# A nanobody against a tapeworm thioredoxin

The target was a thioredoxin, a small redox protein, from the tapeworm family Diphyllobothriidae.

Target sequence: MVVLKIASSEEFKEKIATGPSIVDFYATWCGPCKMLAPKLEKLAEDTKNVVFLKVDVDECEDLAQTYEVTAMPTIIGFKDGTYVNRVVGANEDQIKELLKKLTE

Starting nanobody: QVKLEESGGGLVQAGRSLRLSCAASEHLFRRAALGWFRQAPGKERESVAVIQASRSITSYADSVKGRFTISRDNAKKTLYLQMNSLKPEDTAVYYCAAYDKETGEWDSWGQGTQVTVSS

Predicted structure:
């Protein structure tokens, strides 16, 4: 599987509605976001039954506002449309812990 | 001409603080993001801190997290970098820059201001 780029709030709500998902809030100006991106693609390839999404905070400002994203990157986990937890910063170990929580 | 102009650099003892300022033209201040970069002697220029124009979302290099704070004053069209707990490793020329989202590049740069941190 690959990390899917979200283009609208409508698409976002659809993609997180069922099962576990993990969302990378990123920006093209964000160096740590660029370094994290290939690691998330690898995790998506290696992880079954979790939807991996990414949201550009400059393109989807309403989503960044709704989820109170204040620092980059911010990684948020959902289960059946419900917020579970978040990781602020490009911390791969904490992201893996979030993935474990989502698949429990 | 469209300009970015840094000020506030200087010589400071380790453990002390400095505040850098960057005056920006209206055009550049409205860019998607503004940022501070630095280049130490013999090293490549690196990103230090970036702030988004619309919602002030920030990104910091790991080496400065918790010590440096980026902020902006929209009325004065000025970008700031508060540098606390300075270390000799922070010695560098600091540059203000503006990001062009259409090209995906940091394409507008100031002349730089020297920060030297002594032991």
């Amino acid at each position: 599987m690959v990390v899917l780029k979200i283009a609208s709030s409508e698409e976002f709500k659809e993609k997180i509605a069922t099962g576990p998902s993990i969302v990378d809030f990123y920006a093209t100006w964000c160096g740590p976001c660029k370094m994290l991106a290939p690691k998330l693609e690898k995790l998506a390839e290696d992880t079954k039954n979790v939807v991996f999404l990414k949201v550009d905070v400059d393109e989807c400002e309403d989503l960044a506002q709704t989820y109170e994203v204040t620092a980059m990157p911010t990684i948020i986990g959902f289960k059946d449309g419900t917020y579970v937890n978040r990781v602020v910063g490009a911390n791969e170990d904490q992201i893996k812990e979030l993935l474990k929580k989502l698949t429990e | 001409q469209v300009k970015l102009e840094e000020s506030g650099g200087g010589l400071v003892q380790a453990g002390r603080s400095l505040r850098l300022s960057c005056a920006a033209s209206e055009h550049l201040f409205r860019r998607a993001a503004l940022g501070w970069f630095r280049q130490a002697p013999g090293k490549e220029r690196e990103s230090v801190a970036v702030i988004q124009a619309s919602r002030s979302i920030t990104s910091y290099a790991d080496s400065v997290k918790g010590r440096f704070t980026i902020s902006r004053d929209n009325a004065k069209k000025t970008l700031y970098l508060q540098m606390n707990s300075l270390k000799p490793e922070d010695t560098a020329v600091y540059y203000c820059a503006a990001y062009d989202k259409e090209t995906g590049e940091w394409d507008s740069w100031g002349q730089g201001t020297q920060v030297t941190v002594s032991s």

Residues are numbered sequentially along each chain, not by an antibody scheme. The site centred on the target's exposed Trp29, flanked by Thr28 and Cys30. Beside it lay an acidic stretch from Asp56 to Glu61, a helix bearing Ala64 and Gln65, and a loop from Val69 to Met72. The nanobody approached mainly through CDR2 and CDR3. All structures and binding effects here came from computation rather than experiment.

Each mutant was built on the current lead, initially the starting nanobody, and compared with it. Swapped residues always belong to the binder.

## CDR3 and its neighbours around Thr28

The first swap was Gly104 to Glu, at a CDR3 position with no steady hold on the target. Once it was introduced, the predicted interaction strengthened, and this mutant became the current lead. Glu104 lay against the target's Thr28. It made no salt bridge, so the gain probably came from supplying a side chain where glycine had none.

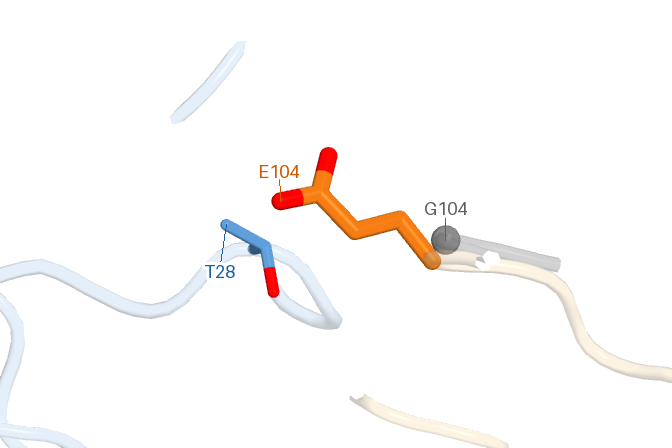
Gly104 to Glu beside the target's Thr28, with the old side chain gray, the new one orange and target residues blue. These views use one predicted model apiece and draw its polar contacts as dashes; the description keeps to bonds found in a majority of the models.

Next, Thr58 to Gln was paired with Lys101 to Arg. Thr58 in CDR2 hydrogen-bonded backbone to backbone with the target's Thr70 and Met72, while Lys101 hydrogen-bonded to Thr28 and formed salt bridges with Asp56 and Glu59. Carrying both swaps, the binder was predicted to bind worse than the current lead. Gln58 preserved the backbone bonds. Arg101 kept the salt bridges and added the target's Asp58 but lost Thr28, so extra charge pairing did not ensure a gain.

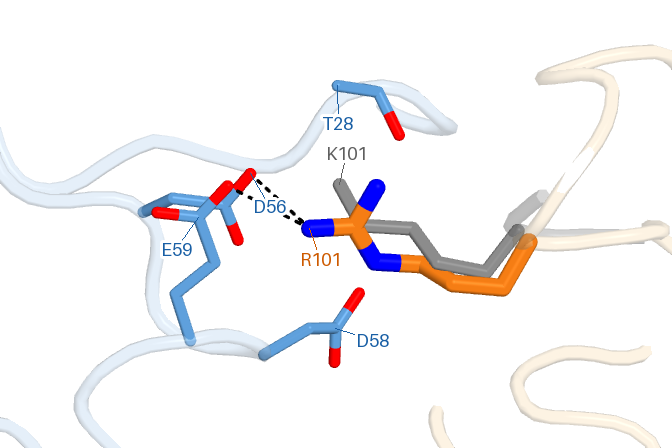
Lys101 to Arg, with the target's Thr28, Asp56, Asp58 and Glu59.

The same positions, with the same contacts at stake, then took Thr58 to Glu and Lys101 to Gln. With these, the modelled binder held the target far less firmly. The backbone bonds again survived, but Gln101 only grazed Thr28, Trp29 and Asp58. Removing a positive charge opposite an acidic patch seemed the likeliest cause, though Glu58 may have contributed.

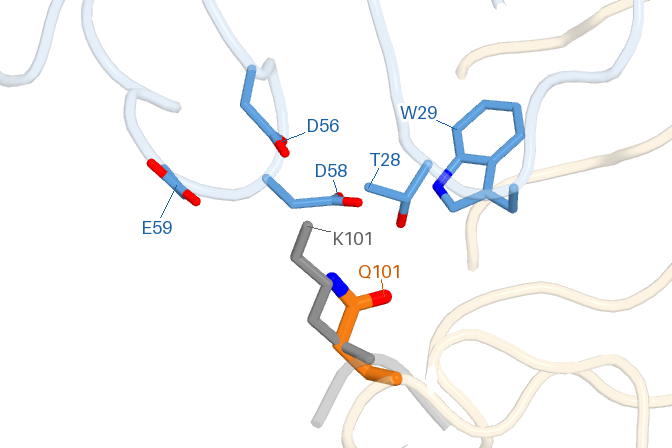
Lys101 to Gln, with the target's Thr28, Trp29, Asp56, Asp58 and Glu59.

Tyr99 to Pro came together with Lys101 to Arg. Tyr99, close to the salt-bridging lysine, rested on the target's Thr28 and Trp29 and hydrogen-bonded to both the side chain and backbone of Thr28. When the binder underwent these swaps, its complex was expected to form much less readily. Pro99 hardly reached Trp29 and Arg101 had no lasting contact, although the binder's Ser59 picked up Met72. Since arginine had reached the acidic patch earlier, proline may have displaced the loop.

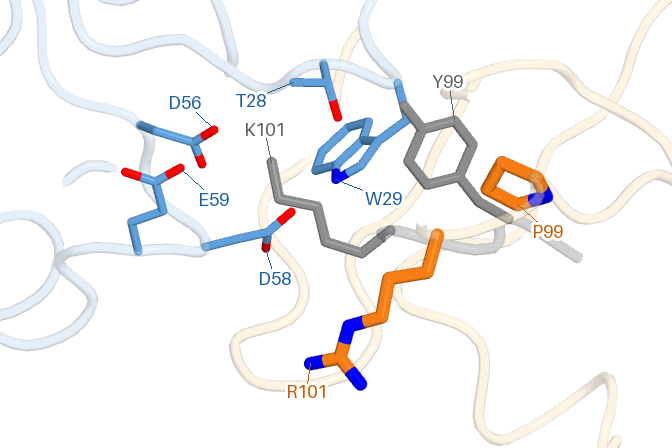
Tyr99 to Pro and Lys101 to Arg, with the target's Thr28, Trp29, Asp56, Asp58 and Glu59.

Tyr99 to Asn and Glu104 to Gln altered two residues that leaned on Thr28. This mutant's predicted affinity was far lower than the current lead's. Gln104 still touched Thr28, but Asn99 merely brushed Trp29, and the unchanged Lys101 lost its hydrogen bond and salt bridges. That suggested the tyrosine helped position the rest of CDR3.

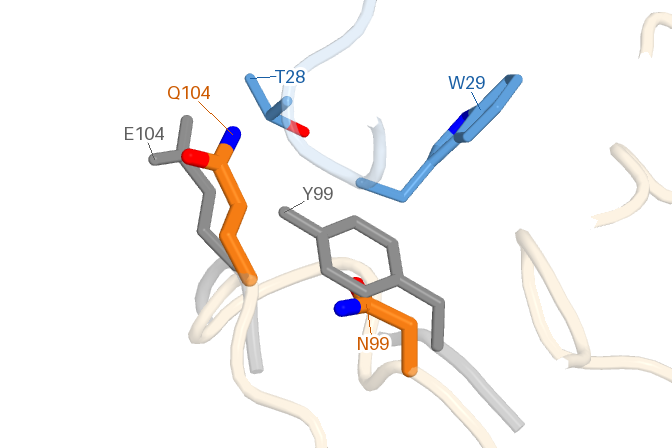
Tyr99 to Asn and Glu104 to Gln, with the target's Thr28 and Trp29.

Ser59 to Asn, at a CDR2 residue touching the target's Cys30, was combined with Tyr99 to Arg, at the ring lying over Thr28 and Trp29. Once both were introduced, the computed interaction weakened sharply. No reliable binding arrangement emerged, so there were no contacts to interpret or to separate the swaps.

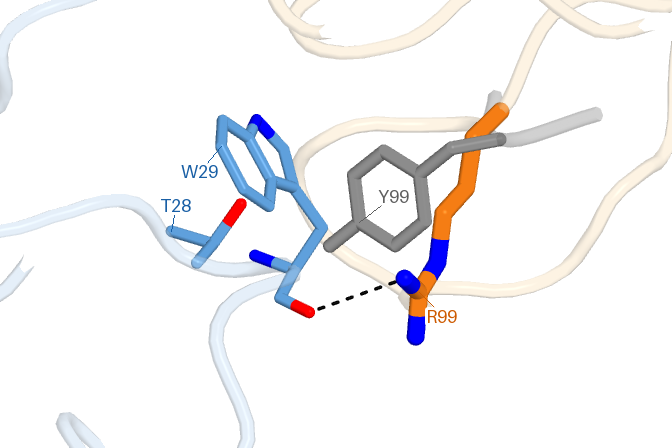
Tyr99 to Arg, with the target's Thr28 and Trp29.

## The Glu61 helix and the surroundings of Trp29

Ser54 to Phe replaced a CDR2 residue that hydrogen-bonded to the target's Glu61. Carrying it, the binder was predicted to bind worse than the current lead. Phe54 lay against Glu61 but could not donate a hydrogen bond, and a greasy ring was presumably poor company for the carboxylate.

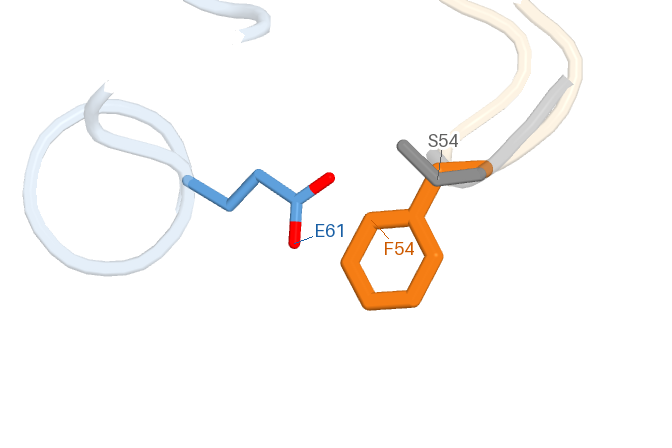
Ser54 to Phe, with the target's Glu61.

Gln52 to Lys was tried with Tyr99 to Met. Both original residues touched Trp29, with Gln52 hydrogen-bonding to the target's Asp58 and Tyr99 to Thr28. With this pair, the binder was computed to hold the target far less firmly. The model found no dependable placement for it, leaving the cause unresolved.

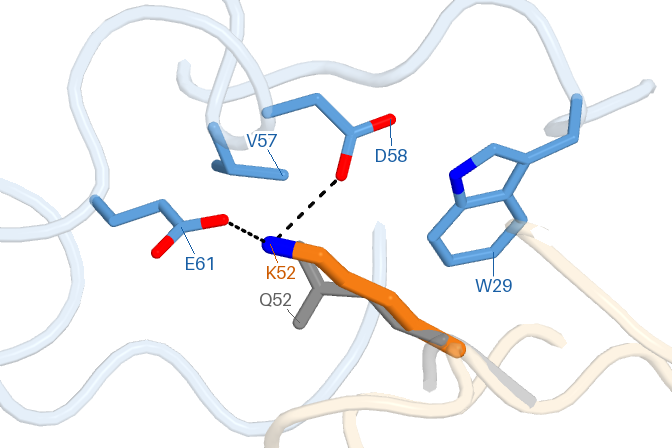
Gln52 to Lys, with the target's Trp29, Val57, Asp58 and Glu61.

Arg55 to His and Ile57 to Leu both fell in CDR2. Arg55 rested on the target's Gln65, and Ile57 nestled among its Val57, Val69, Thr70, Ala71 and Met72. After these swaps, the complex was expected to form much less readily. His55 added contact with Glu61, Leu57 lost Ala71, and the binder's Lys101 let go of Glu59. Leucine's different branching may have fitted the hollow poorly, but neither swap was tested alone.

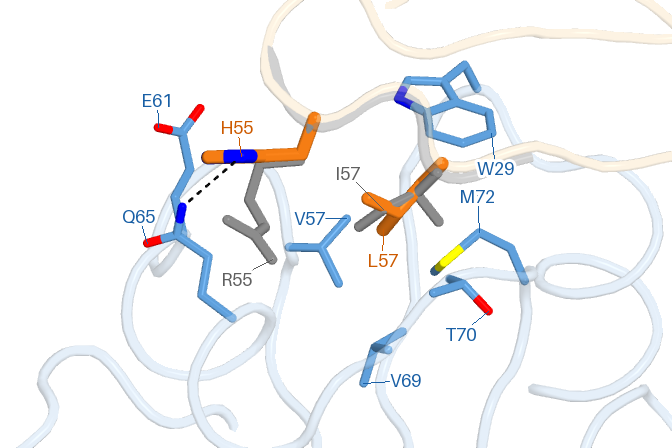
Arg55 to His and Ile57 to Leu, with the target's Trp29, Val57, Glu61, Gln65, Val69, Thr70 and Met72.

Gln52 to Asn and Trp106 to Phe shrank two side chains bordering Trp29, the former also bonded to the target's Asp58. The modelled affinity was far below the current lead's. Both replacements still met Trp29, as Ile57 now did, but the Asp58 bond was gone. Ser54 also lost Glu61, Arg55 lost Gln65 and Ile57 lost Ala71, as though CDR2 had shifted away from the helix.

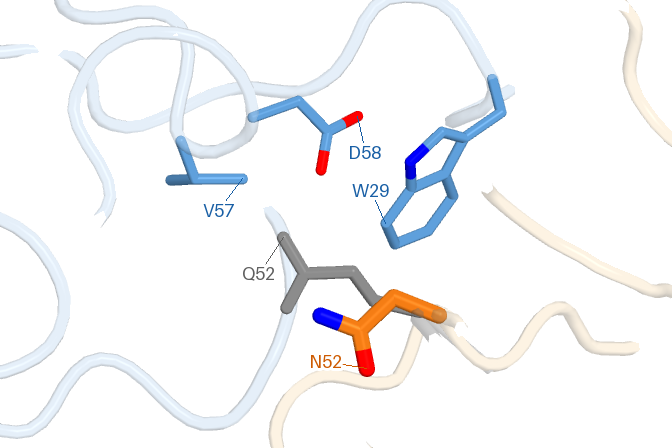
Gln52 to Asn, with the target's Trp29, Val57 and Asp58.

Trp106 to Leu changed only the CDR3 indole that sat against the target's Trp29. Once it was introduced, the predicted interaction weakened. Leu106 made no persistent contact, probably because it lacked the reach and broad face of tryptophan.

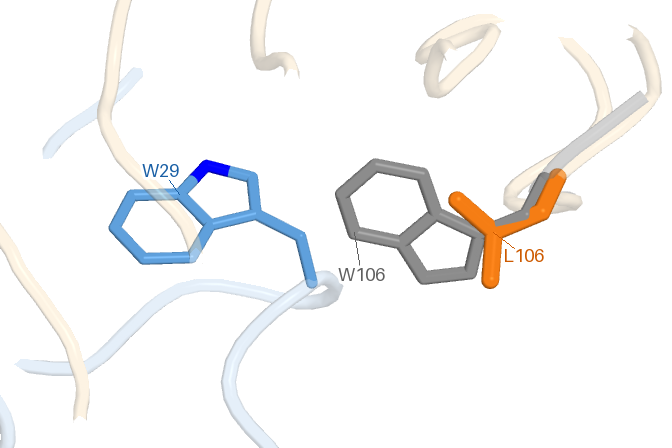
Trp106 to Leu, with the target's Trp29.

Arg55 to Leu returned to the residue resting on Gln65. Carrying this swap, the binder was predicted to bind better than the current lead, and it took that place. Leu55 spread across the target's Glu61, Ala64 and Gln65. Arginine had formed no salt bridge here despite the acids nearby, and a compact nonpolar side chain apparently suited the helix surface better.

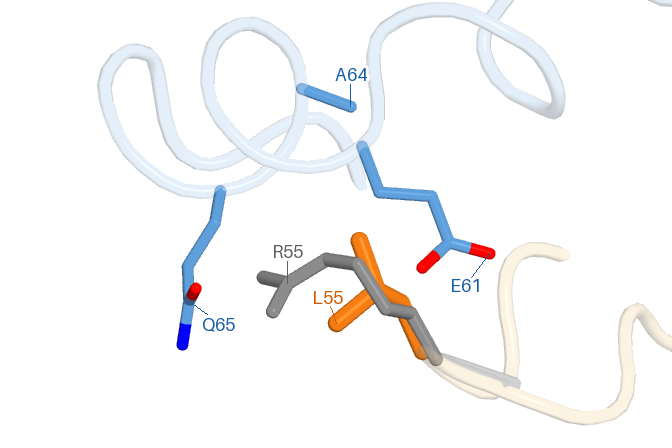
Arg55 to Leu, with the target's Glu61, Ala64 and Gln65.

## The Val69–Met72 loop, Asp58 and the Trp29 loop

Ile57 to Val was combined with Ser59 to Asn. The isoleucine filled the hollow between the target's Val57 and its Val69–Met72 loop, while the serine touched Trp29 and Cys30 in this lead. With both swaps, the modelled binder held the target far less firmly. The shorter valine lost the target's Val57 and Val69, and Asn59 traded its contacts for a hydrogen bond to the Met72 backbone. An underfilled hollow was a plausible cause, though asparagine could have shared the blame.

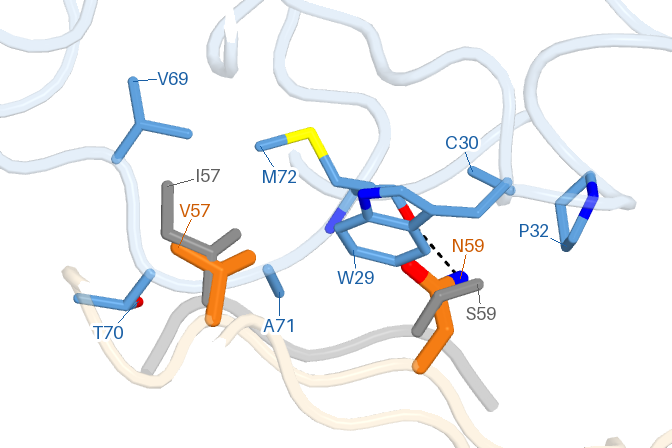
Ile57 to Val and Ser59 to Asn, with the target's Trp29, Cys30, Pro32 and Val69 to Met72.

Ala32 to Val in CDR1 came with Ser56 to Gly in CDR2. Ala32 had no regular contact, and Ser56 only skimmed the target's Thr70. When the binder underwent these swaps, the complex was expected to form more readily, and this mutant became the current lead. Val32 reached the target's Asp58, while Gly56 remained marginal. Either the added contact or glycine's backbone freedom could have helped.

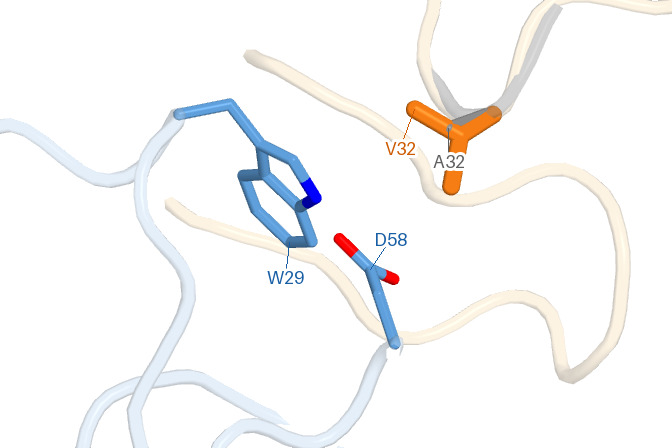
Ala32 to Val, with the target's Trp29 and Asp58.

Ile57 to Tyr and Tyr99 to Gln changed both the occupant of the hollow and the ring bonded to Thr28. Compared with the current lead, predicted affinity was far lower. Tyr57 gained Trp29, Ala64 and a hydrogen bond to the Val69 backbone, but lost Ala71. Gln99 kept Trp29 and the bond to Thr28's backbone, while losing the side-chain bond and the packing there. The new contacts apparently could not offset the original fit.

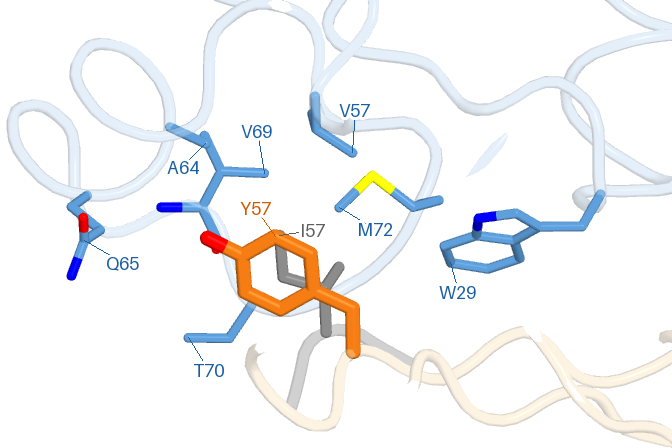
Ile57 to Tyr, with the target's Trp29, Val57, Ala64, Gln65, Val69, Thr70 and Met72.

Ala33 to Arg enlarged a CDR1 residue that sat directly against Trp29. Once it was introduced, the computed interaction weakened greatly. Arg33 kept Trp29 and formed a salt bridge with the target's Asp58, and CDR2 made minor gains. However, Val32 lost Asp58 and Tyr99 lost its hydrogen bonds to Thr28, suggesting that the long side chain crowded its neighbours out of position.

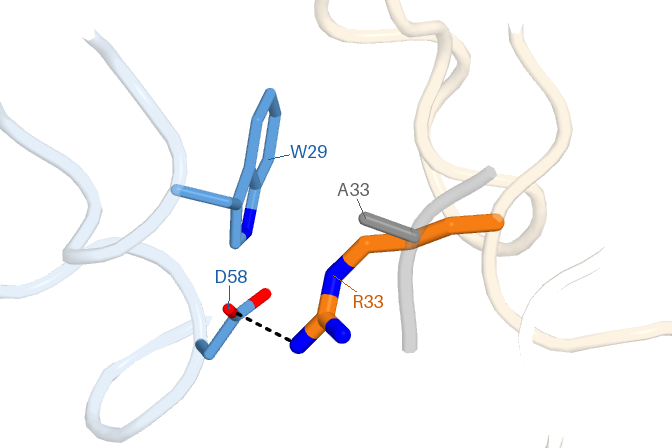
Ala33 to Arg, with the target's Trp29 and Asp58.

Tyr99 to Ile changed the partner of Thr28 and Trp29 on its own. Carrying it, the binder was predicted to bind worse than the current lead. Ile99 retained Trp29 but abandoned Thr28, and this was not made good by Ile57 and Ser59 meeting Trp29 or by Lys101 pairing with Asp58. Nonpolar bulk seemed to do only part of tyrosine's job.

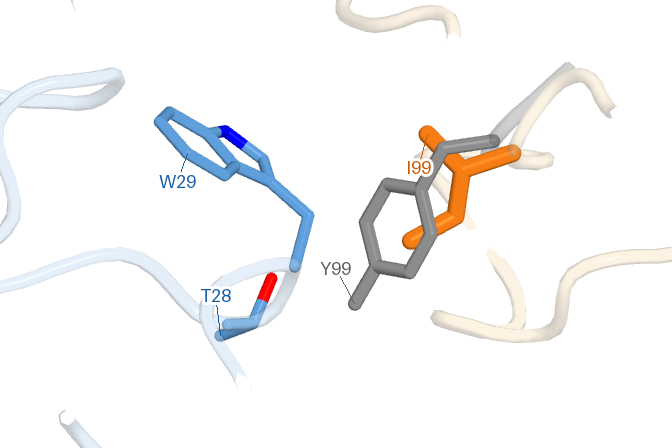
Tyr99 to Ile, with the target's Thr28 and Trp29.

Ser59 to Ala removed the hydroxyl from the residue touching the target's Cys30. With it, the modelled binder held the target about as firmly, and the current lead was retained. Ala59 made the same contact, so the hydroxyl appeared dispensable.

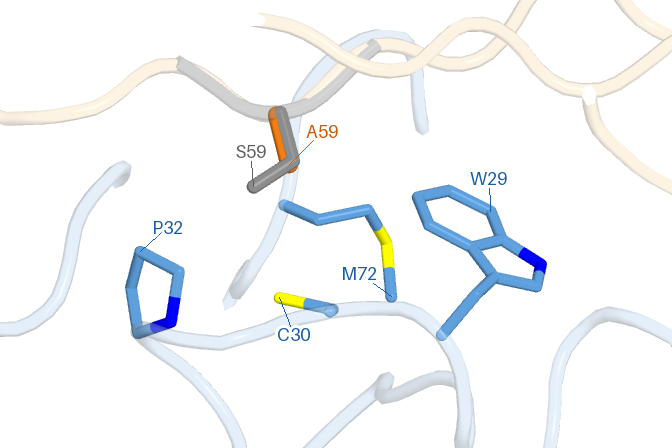
Ser59 to Ala, with the target's Trp29, Cys30, Pro32 and Met72.

## The interface as a whole

The best design carried Ala32 to Val, Arg55 to Leu, Ser56 to Gly and Gly104 to Glu. It was predicted to bind far better than the starting nanobody, with a confidently modelled interface.

Final nanobody: QVKLEESGGGLVQAGRSLRLSCAASEHLFRRVALGWFRQAPGKERESVAVIQASLGITSYADSVKGRFTISRDNAKKTLYLQMNSLKPEDTAVYYCAAYDKETEEWDSWGQGTQVTVSS

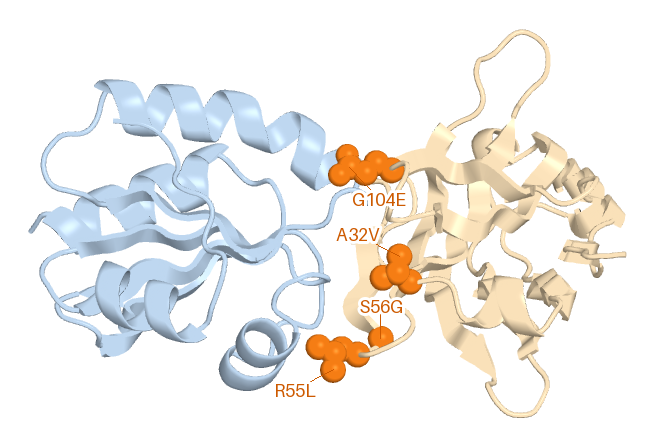
The final complex, with the target pale blue, the binder pale orange and side chains that differ from the start as orange spheres.

The predictions favored enclosing the target's Trp29 with the binder's small Ala33, Val50, Gln52 and aromatic Tyr99 and Trp106. Tyrosine at 99 combined packing with hydrogen bonds to Thr28, and every mutant lacking it fared worse. Along the acidic stretch, they favored Lys101 opposite Asp56 and neutral hydrogen-bond donors elsewhere, with Gln52 meeting the target's Asp58 and Ser54 meeting Glu61.

In CDR2, they favored nonpolar leucine at 55, a small side chain at 59 and backbone pairing at 58. Isoleucine appeared to suit the hollow at 57, although its alternatives were tested only alongside other swaps. At the rim, Glu104 helped, as did Val32 and Gly56 together.

The predictions argued against bulk at 33, a greasy ring at 54, trimming 106 to leucine, and any new salt bridge bought at the expense of the hydrogen bonds to Thr28.